Researcher: The target is a DUF306 domain-containing protein from Corynebacterium, possibly just one domain of it. Its site consists mostly of strands, with adjoining loops.

Target sequence: MNRNDFYIGAWGSSEPHQPHLVFADAGAVSGSDGCNRLMGQWTVEDGVITFSQMASTMMYCESADTWLRGAVTAYVQGDVLHIADSEGKEIGTLPKDYTADG

Starting minibinder: SEFPFPNAEKNYEKLLKVYRKEIDEIVEDLKKGNIVIIVAGPIRVTLKLKDGRVFVSIYRIEEDGELVPLMEKSYKEEDLKDVLAYLLAWLASQ

Computed backbone of the complex, before any changes:
């Protein structure tokens, strides 16, 4: 059974300079860390999301907290995506974006 | 000319849809005259639009910081979105 539909959609805010991710079919993920575009792959196993082959643009943003660039894994609790770095440390959260039409 | 990115033909049409916003934003930035840099792991890509052509330079970043050229090619501006989709597909296969 494919439960990936649960994760598909937008997380965070698409407002300017806000971190967000959009999970799509075929394991694609896109978004922004508040400064640069993020593009990559996602998989899920036992409720744990893993990001891979993440690409980003590289522009300077003087006031941005670009914590989302460090994302390696994630999990969902309630309506919130909890994101961790390569050491398993939670680095931030993105609430589900119910206003986005993906 | 030859297909620019080995193993990228698979899924490129799907990637055009999935990354449409990202591709459109990169195109907009290039048309403003900006150089766009994309990094994926050890791969660094530099994009520049000049005189109706998009110039693509791909490097591998070595552990000592040295940039080793992998590809330097140019394409017609009219093909820019396709070039970007193929590039992103290739990056995803690395």
């Amino acid at each position: 059974m494919n439960r990936n539909d649960f994760y598909i959609g937008a997380w965070g805010s698409s407002e300017p300079h806000q971190p967000h991710l959009v999970f799509a079919d075929a394991g694609a993920v896109s978004g922004s860390d508040g400064c640069n575009r993020l593009m990559g792959q996602w998989t899920v196993e036992d409720g744990v999301i893993t990001f891979s082959q993440m690409a980003s643009t590289m522009m300077y943003c003087e006031s941005a907290d670009t914590w989302l660039r460090g994302a390696v894994t994630a999990y969902v609790q309630g309506d919130v995506l909890h994101i961790a770095d390569s050491e398993g440390k939670e680095i931030g959260t993105l609430p589900k974006d119910y206003t986005a039409d993906g | 000319s030859e297909f620019p990115f080995p193993n990228a033909e698979k899924n490129y049409e799907k990637l055009l849809k999935v990354y449409r916003k990202e591709i459109d934003e990169i195109v907009e930035d290039l048309k403003k005259g900006n150089i766009v840099i994309i990094v994926a792991g050890p791969i660094r890509v530099t994009l520049k639009l000049k005189d109706g052509r998009v110039f693509v330079s791909i490097y591998r970043i070595e552990e000592d910081g040295e940039l080793v050229p992998l590809m330097e090619k140019s394409y017609k501006e009219e093909d820019l979105k396709d070039v970007l989709a193929y590039l992103l597909a290739w990056l995803a296969s690395q």

How do they meet?

Modeller: The binder's first strand forms backbone hydrogen bonds with target Ser56 and Met58, while its first helix lies across target Ala28, Ser30, Arg37 and Met39. All structures and binding effects here are computed with a model, not measured.

Researcher: What happens with binder mutations Glu25 to Trp and Leu91 to Val?

Modeller: Predicted binding is about the same, so the starting design remains the current lead. In the first helix, Trp25 trades a salt bridge with target Arg37 for added packing against target Thr57 and Met59, perhaps an even exchange. Position 91, in the second helix, stays peripheral.

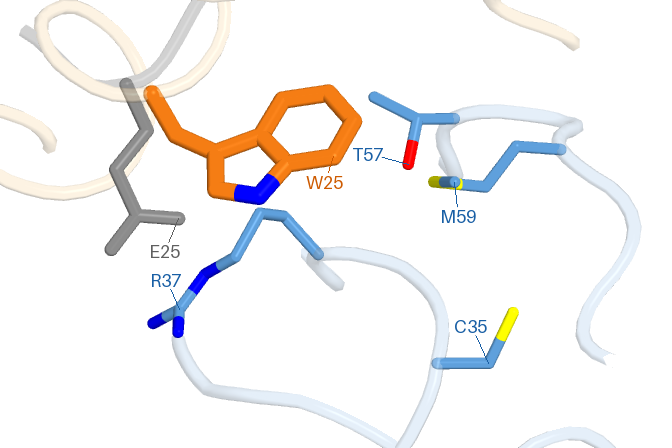
Glu25 to Trp, with the old side chain gray, the new one orange, and target Cys35, Arg37, Thr57 and Met59 blue. These views use one predicted model apiece and draw its polar contacts as dashes; a bond that most other predictions lack is treated as absent in the text.

Researcher: What about Lys14 to Gln with Val36 to Leu?

Modeller: The model finds this variant about as likely to bind, and neither mutation is kept. Leu36, in the first strand, rests against target Thr57, which valine only grazes. Loop position 14 makes marginal contact either way.

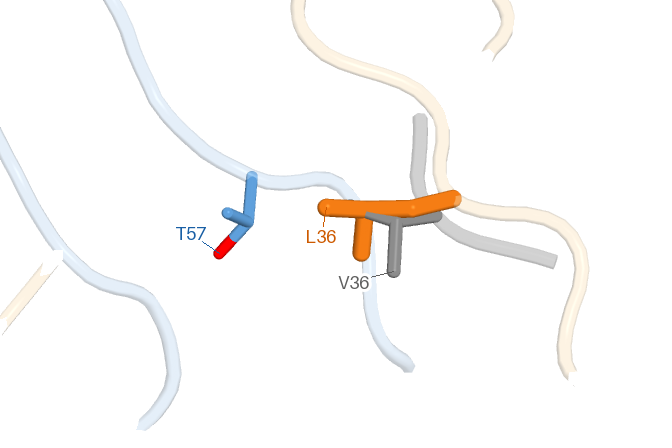
Val36 to Leu beside target Thr57.

Researcher: And Glu25 to Asp with Gly41 to Ile?

Modeller: The prediction hardly moves, so the current lead stays. The shorter acid preserves the salt bridge to target Arg37, and Ile41, in a loop, finds no lasting contact.

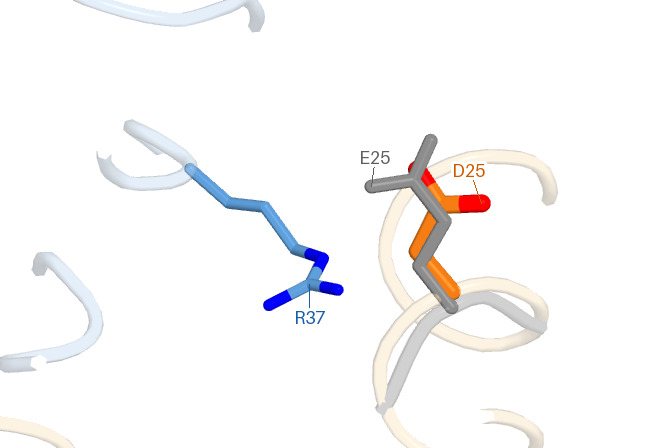
Glu25 to Asp beside target Arg37.

Researcher: What does Ile37 to Pro do?

Modeller: It is predicted to stabilize the complex greatly, and this variant becomes the current lead. Both residues lie against target Met58 and hydrogen-bond to its backbone. The gains are nearby: binder Asn34 and Val36 now meet target Met59, and binder Ile38 meets target Thr57. Proline's ring restricts the backbone, which may hold this strand in a shape that fits the target.

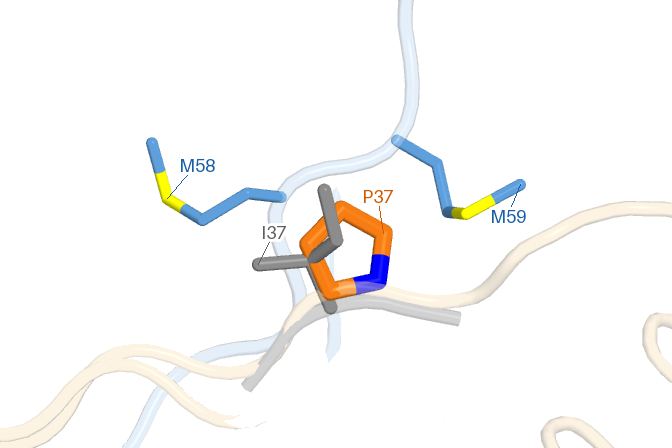
Ile37 to Pro with target Met58 and Met59.

Researcher: How about Leu16 to Pro with Leu88 to Phe?

Modeller: The pair is predicted to improve binding, and both carry forward. Loop residue Pro16 settles against target Ala28, where leucine has no steady contact. From the second helix, the larger Phe88 keeps target Met39 and also reaches Ala55. Added nonpolar contact may outweigh the loss of binder Glu25's salt bridge, though neither mutation can be credited alone.

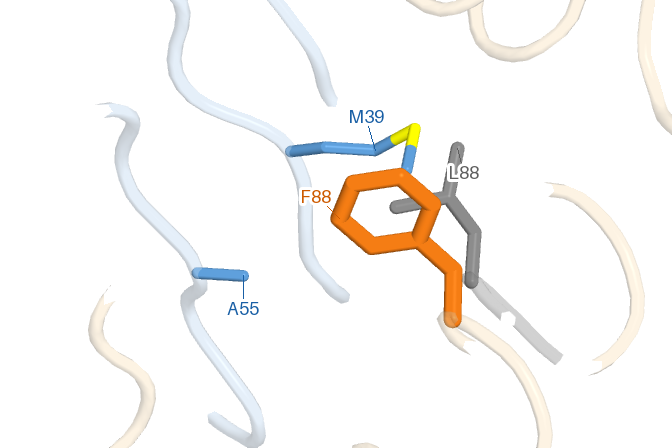
Leu88 to Phe with target Met39 and Ala55.

Researcher: And Pro16 to Met with Tyr19 to Phe?

Modeller: This variant is predicted to bind worse and is set aside. Met16 loses the contact with target Ala28. Phe19, in the first helix, still touches target Met39 but lacks tyrosine's hydroxyl, and the hydrogen bond to the backbone of target Gly40 disappears. Either loss could matter.

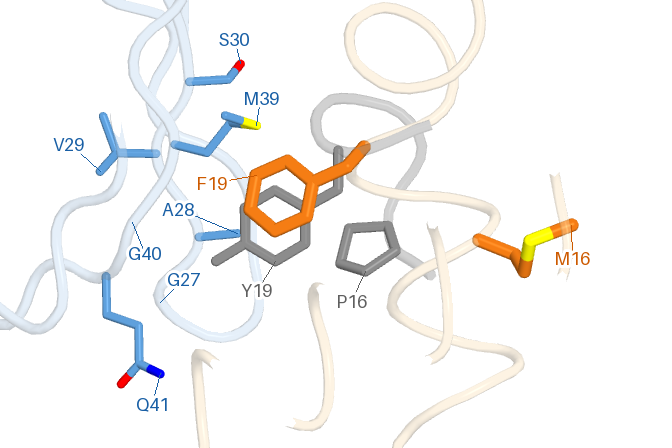
Tyr19 to Phe and Pro16 to Met near target Ala28, Ser30, Met39 and Gly40.

Researcher: What about Pro37 to Ile with Val39 to Asn?

Modeller: Together they are predicted to destabilize the complex severely, so the current lead holds. Both strand positions keep their backbone hydrogen bonds, but binder Val36 loses target Thr57 and Met59. Removing proline probably contributes, given its earlier effect alone; the share of Asn39 is unknown.

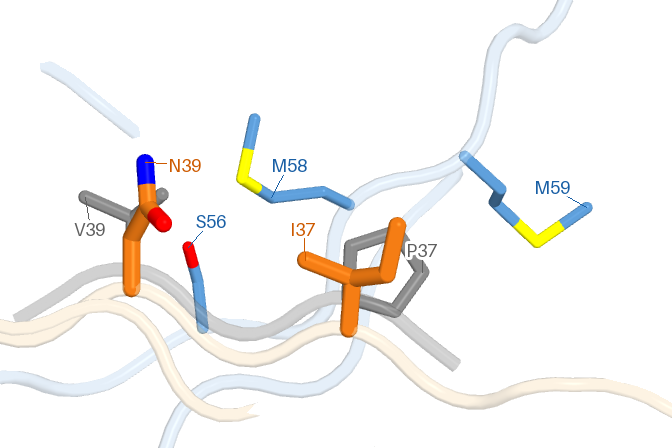
Val39 to Asn and Pro37 to Ile with target Ser56, Met58 and Met59.

Researcher: How do Ile35 to Pro and Ile38 to Gln fare?

Modeller: The variant is far less likely to bind, by the model, and is dropped. In the current lead, loop residue Ile35 skims target Met59 and strand residue Ile38 sits against target Thr57. The variant cannot be placed reliably on the target, so its contacts offer no explanation.

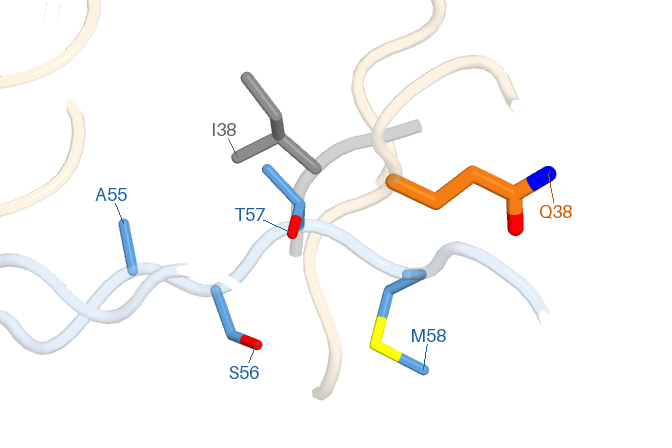
Ile38 to Gln, overlaid on the current lead's pose, with target Ala55, Ser56, Thr57 and Met58.

Researcher: And Val18 to Asn with Glu22 to Val?

Modeller: These first-helix mutations are predicted to stabilize the complex, and both join the current lead. Asn18 gives up packing with target Ala24 and Ala28 but adds hydrogen bonds to target Ser30 and the backbone of target Val22. The binder's own Val22 loses glutamate's bonds to target Ser30 and Arg37 while staying against Arg37 and Met39, and binder Glu25 regains its salt bridge. The polar roles seem to pass to neighbours, though the two mutations' effects cannot be separated.

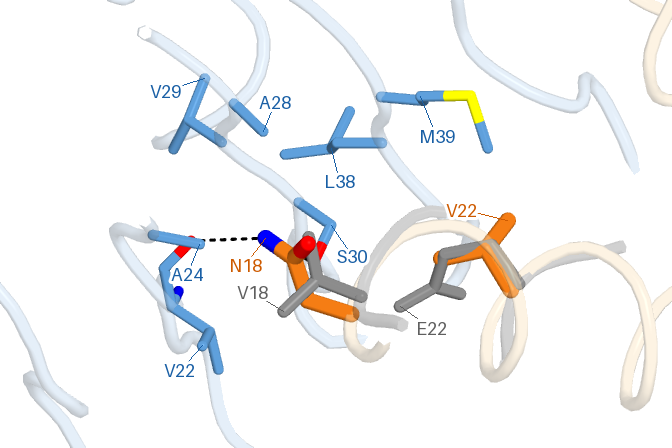
Val18 to Asn and Glu22 to Val with target Val22, Ala24, Ala28, Ser30 and Met39.

Researcher: What about binder Val22 to Trp with Asn34 to Leu?

Modeller: Much worse binding is predicted, and neither is kept. Trp22 adds packing and a hydrogen bond to target Leu38, but binder Phe88 loses target Ala55. Loop position 34 touches target Met59 as before. The bulky ring may crowd the interface.

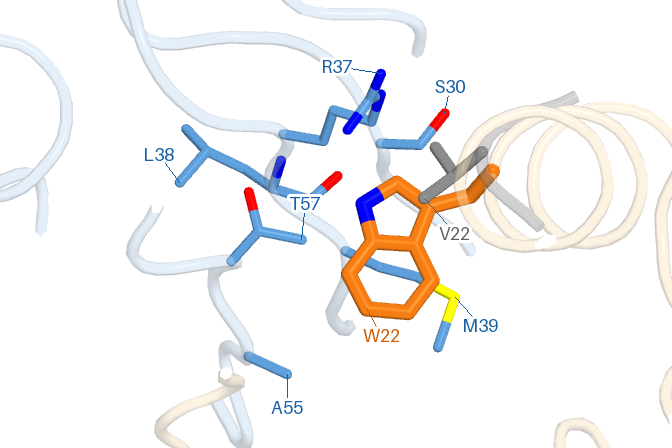
Binder Val22 to Trp among target Arg37, Leu38, Met39 and Ala55.

Researcher: And Asn34 to Asp?

Modeller: Predicted binding is essentially unchanged, so Asn34 stays. The similarly sized aspartate also leans on target Met59, and its charge appears to matter little.

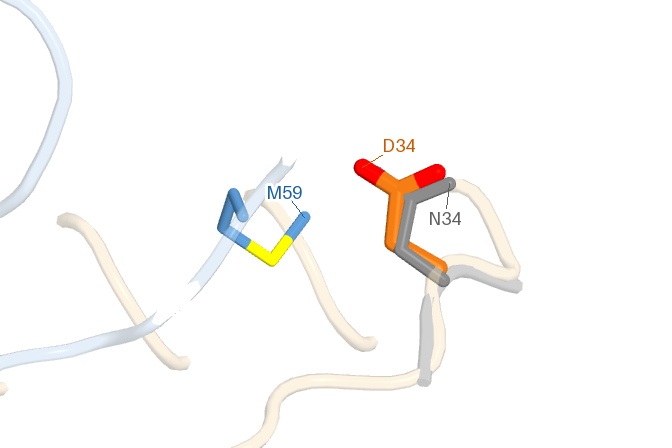
Asn34 to Asp beside target Met59.

Researcher: What happens with Pro16 to Trp and Ile38 to His?

Modeller: They are predicted to impair binding severely, and the current lead stands. The original residues touch target Ala28 and Thr57, respectively. No dependable bound arrangement emerges for the variant, leaving the cause unresolved.

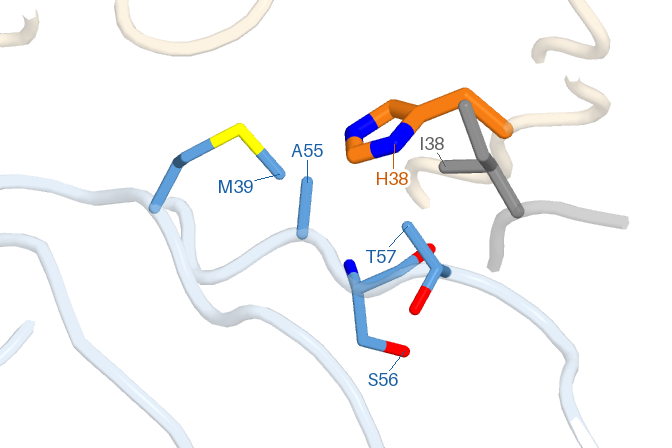
Ile38 to His with target Met39, Ala55, Ser56 and Thr57.

Researcher: How about Pro37 to Tyr?

Modeller: By the model, this variant is less likely to bind, so proline stays. Tyr37 keeps the backbone hydrogen bond to target Met58 but no longer packs against it, and binder Asn34 and Val36 lose their packing too. That fits the idea that proline positions its neighbours.

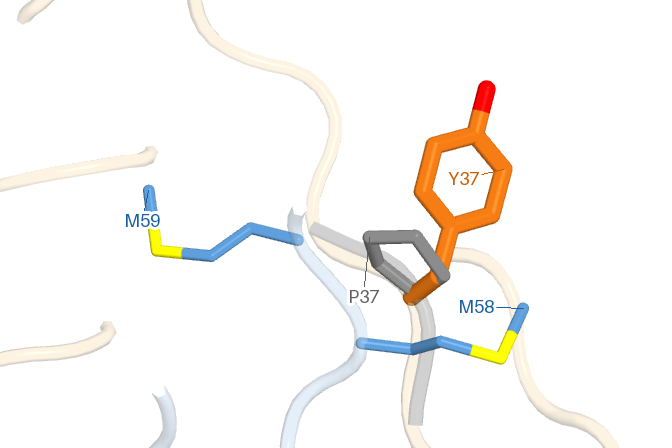
Pro37 to Tyr with target Met58 and Met59.

Researcher: And binder Asn18 to Met with Val22 to Tyr?

Modeller: The pair is predicted to destabilize the complex greatly and is not kept. Met18 touches target Ala24 and Ala28 but loses asparagine's hydrogen bonds. Tyr22 reaches target Leu38 and bonds to the backbone of target Arg37, while binder Pro16 leaves target Ala28. Lost bonds and added bulk could both contribute.

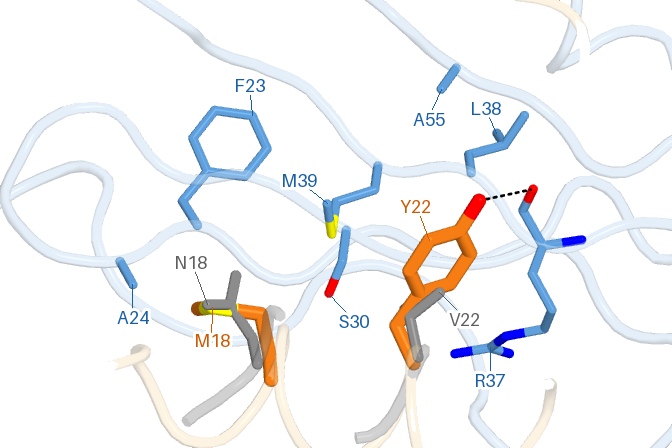
Binder Asn18 to Met and Val22 to Tyr near target Ala24, Ser30, Arg37, Leu38 and Met39.

Researcher: What does Glu25 to Asp do alone?

Modeller: It is predicted to leave binding much the same, and Glu25 remains. Either acid pairs with the positive charge of target Arg37, so length seems unimportant here.

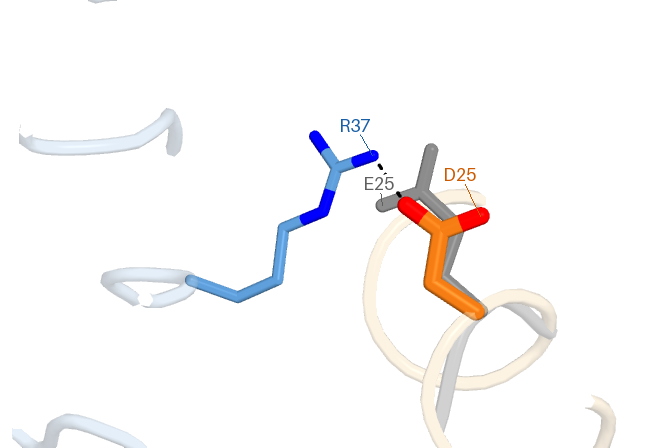
Glu25 to Asp next to target Arg37.

Researcher: And binder Val22 to Tyr alone?

Modeller: This variant is predicted to bind far worse, so valine stays. Tyrosine retains target Arg37 and Met39, adding contact with Leu38 and a hydrogen bond to the Arg37 backbone. Those gains don't explain the decline. Taken with the tryptophan variant, it suggests that a large ring fits poorly between this helix and the target.

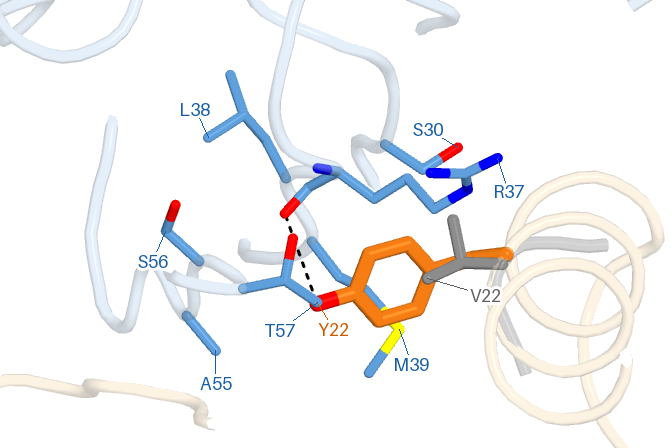
Binder Val22 to Tyr among target Ser30, Arg37, Leu38 and Met39.

Researcher: What about Ile38 to His alone?

Modeller: It is predicted to impair binding greatly, and Ile38 is retained. Histidine still touches target Thr57, but binder Asn34 and Val36 lose target Met59. Branched, nonpolar isoleucine may seat the strand better than a polar residue, which would also fit the glutamine variant.

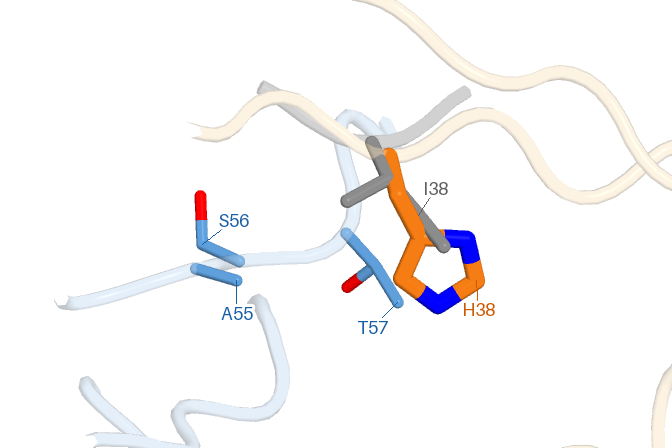
Ile38 to His with target Ala55, Ser56 and Thr57.

Researcher: Which design comes out best overall?

Modeller: The current lead, carrying Leu16 to Pro, Val18 to Asn, Glu22 to Val, Ile37 to Pro and Leu88 to Phe. It is predicted to bind far better than the start, with a confidently modelled interface.

Final sequence: SEFPFPNAEKNYEKLPKNYRKVIDEIVEDLKKGNIVPIVAGPIRVTLKLKDGRVFVSIYRIEEDGELVPLMEKSYKEEDLKDVLAYLFAWLASQ

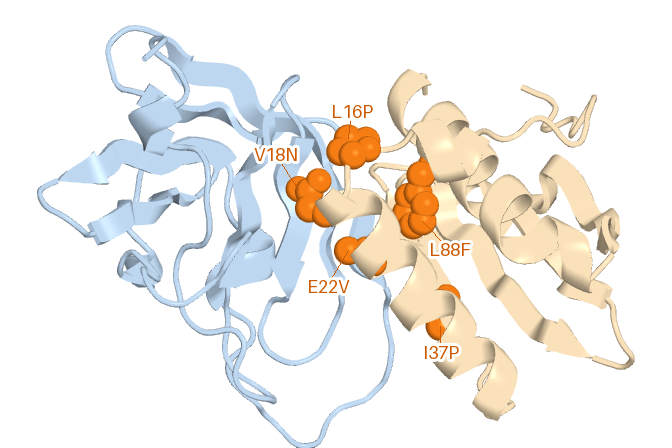
The whole final complex, with the target pale blue, the binder pale orange, and side chains that differ from the start as orange spheres.

Researcher: What does this target want from a binder?

Modeller: The predictions favor a strand paired with the target's backbone, binder Pro37 with target Met58 and binder Val39 with target Ser56. Proline at 37 is the clearest single gain, and nonpolar Ile38 beside it suits target Thr57.

Around the first helix, they favor binder Asn18 hydrogen-bonding to target Val22 and Ser30, binder Tyr19 bonding to target Gly40, and a compact valine at binder position 22 against target Arg37 and Met39. Binder Pro16 covers target Ala28, and binder Phe88 spans target Met39 and Ala55. Support for positions 16, 18, 19 and 88 comes only from paired mutations. Binder position 25 accepts either acid, and position 34 takes Asn or Asp.

The predictions argue against large aromatics at binder position 22, polar replacements for Ile38, and giving up Pro37. Extra contacts at one residue do not ensure better predicted binding, so it pays to check what its neighbours gain or lose.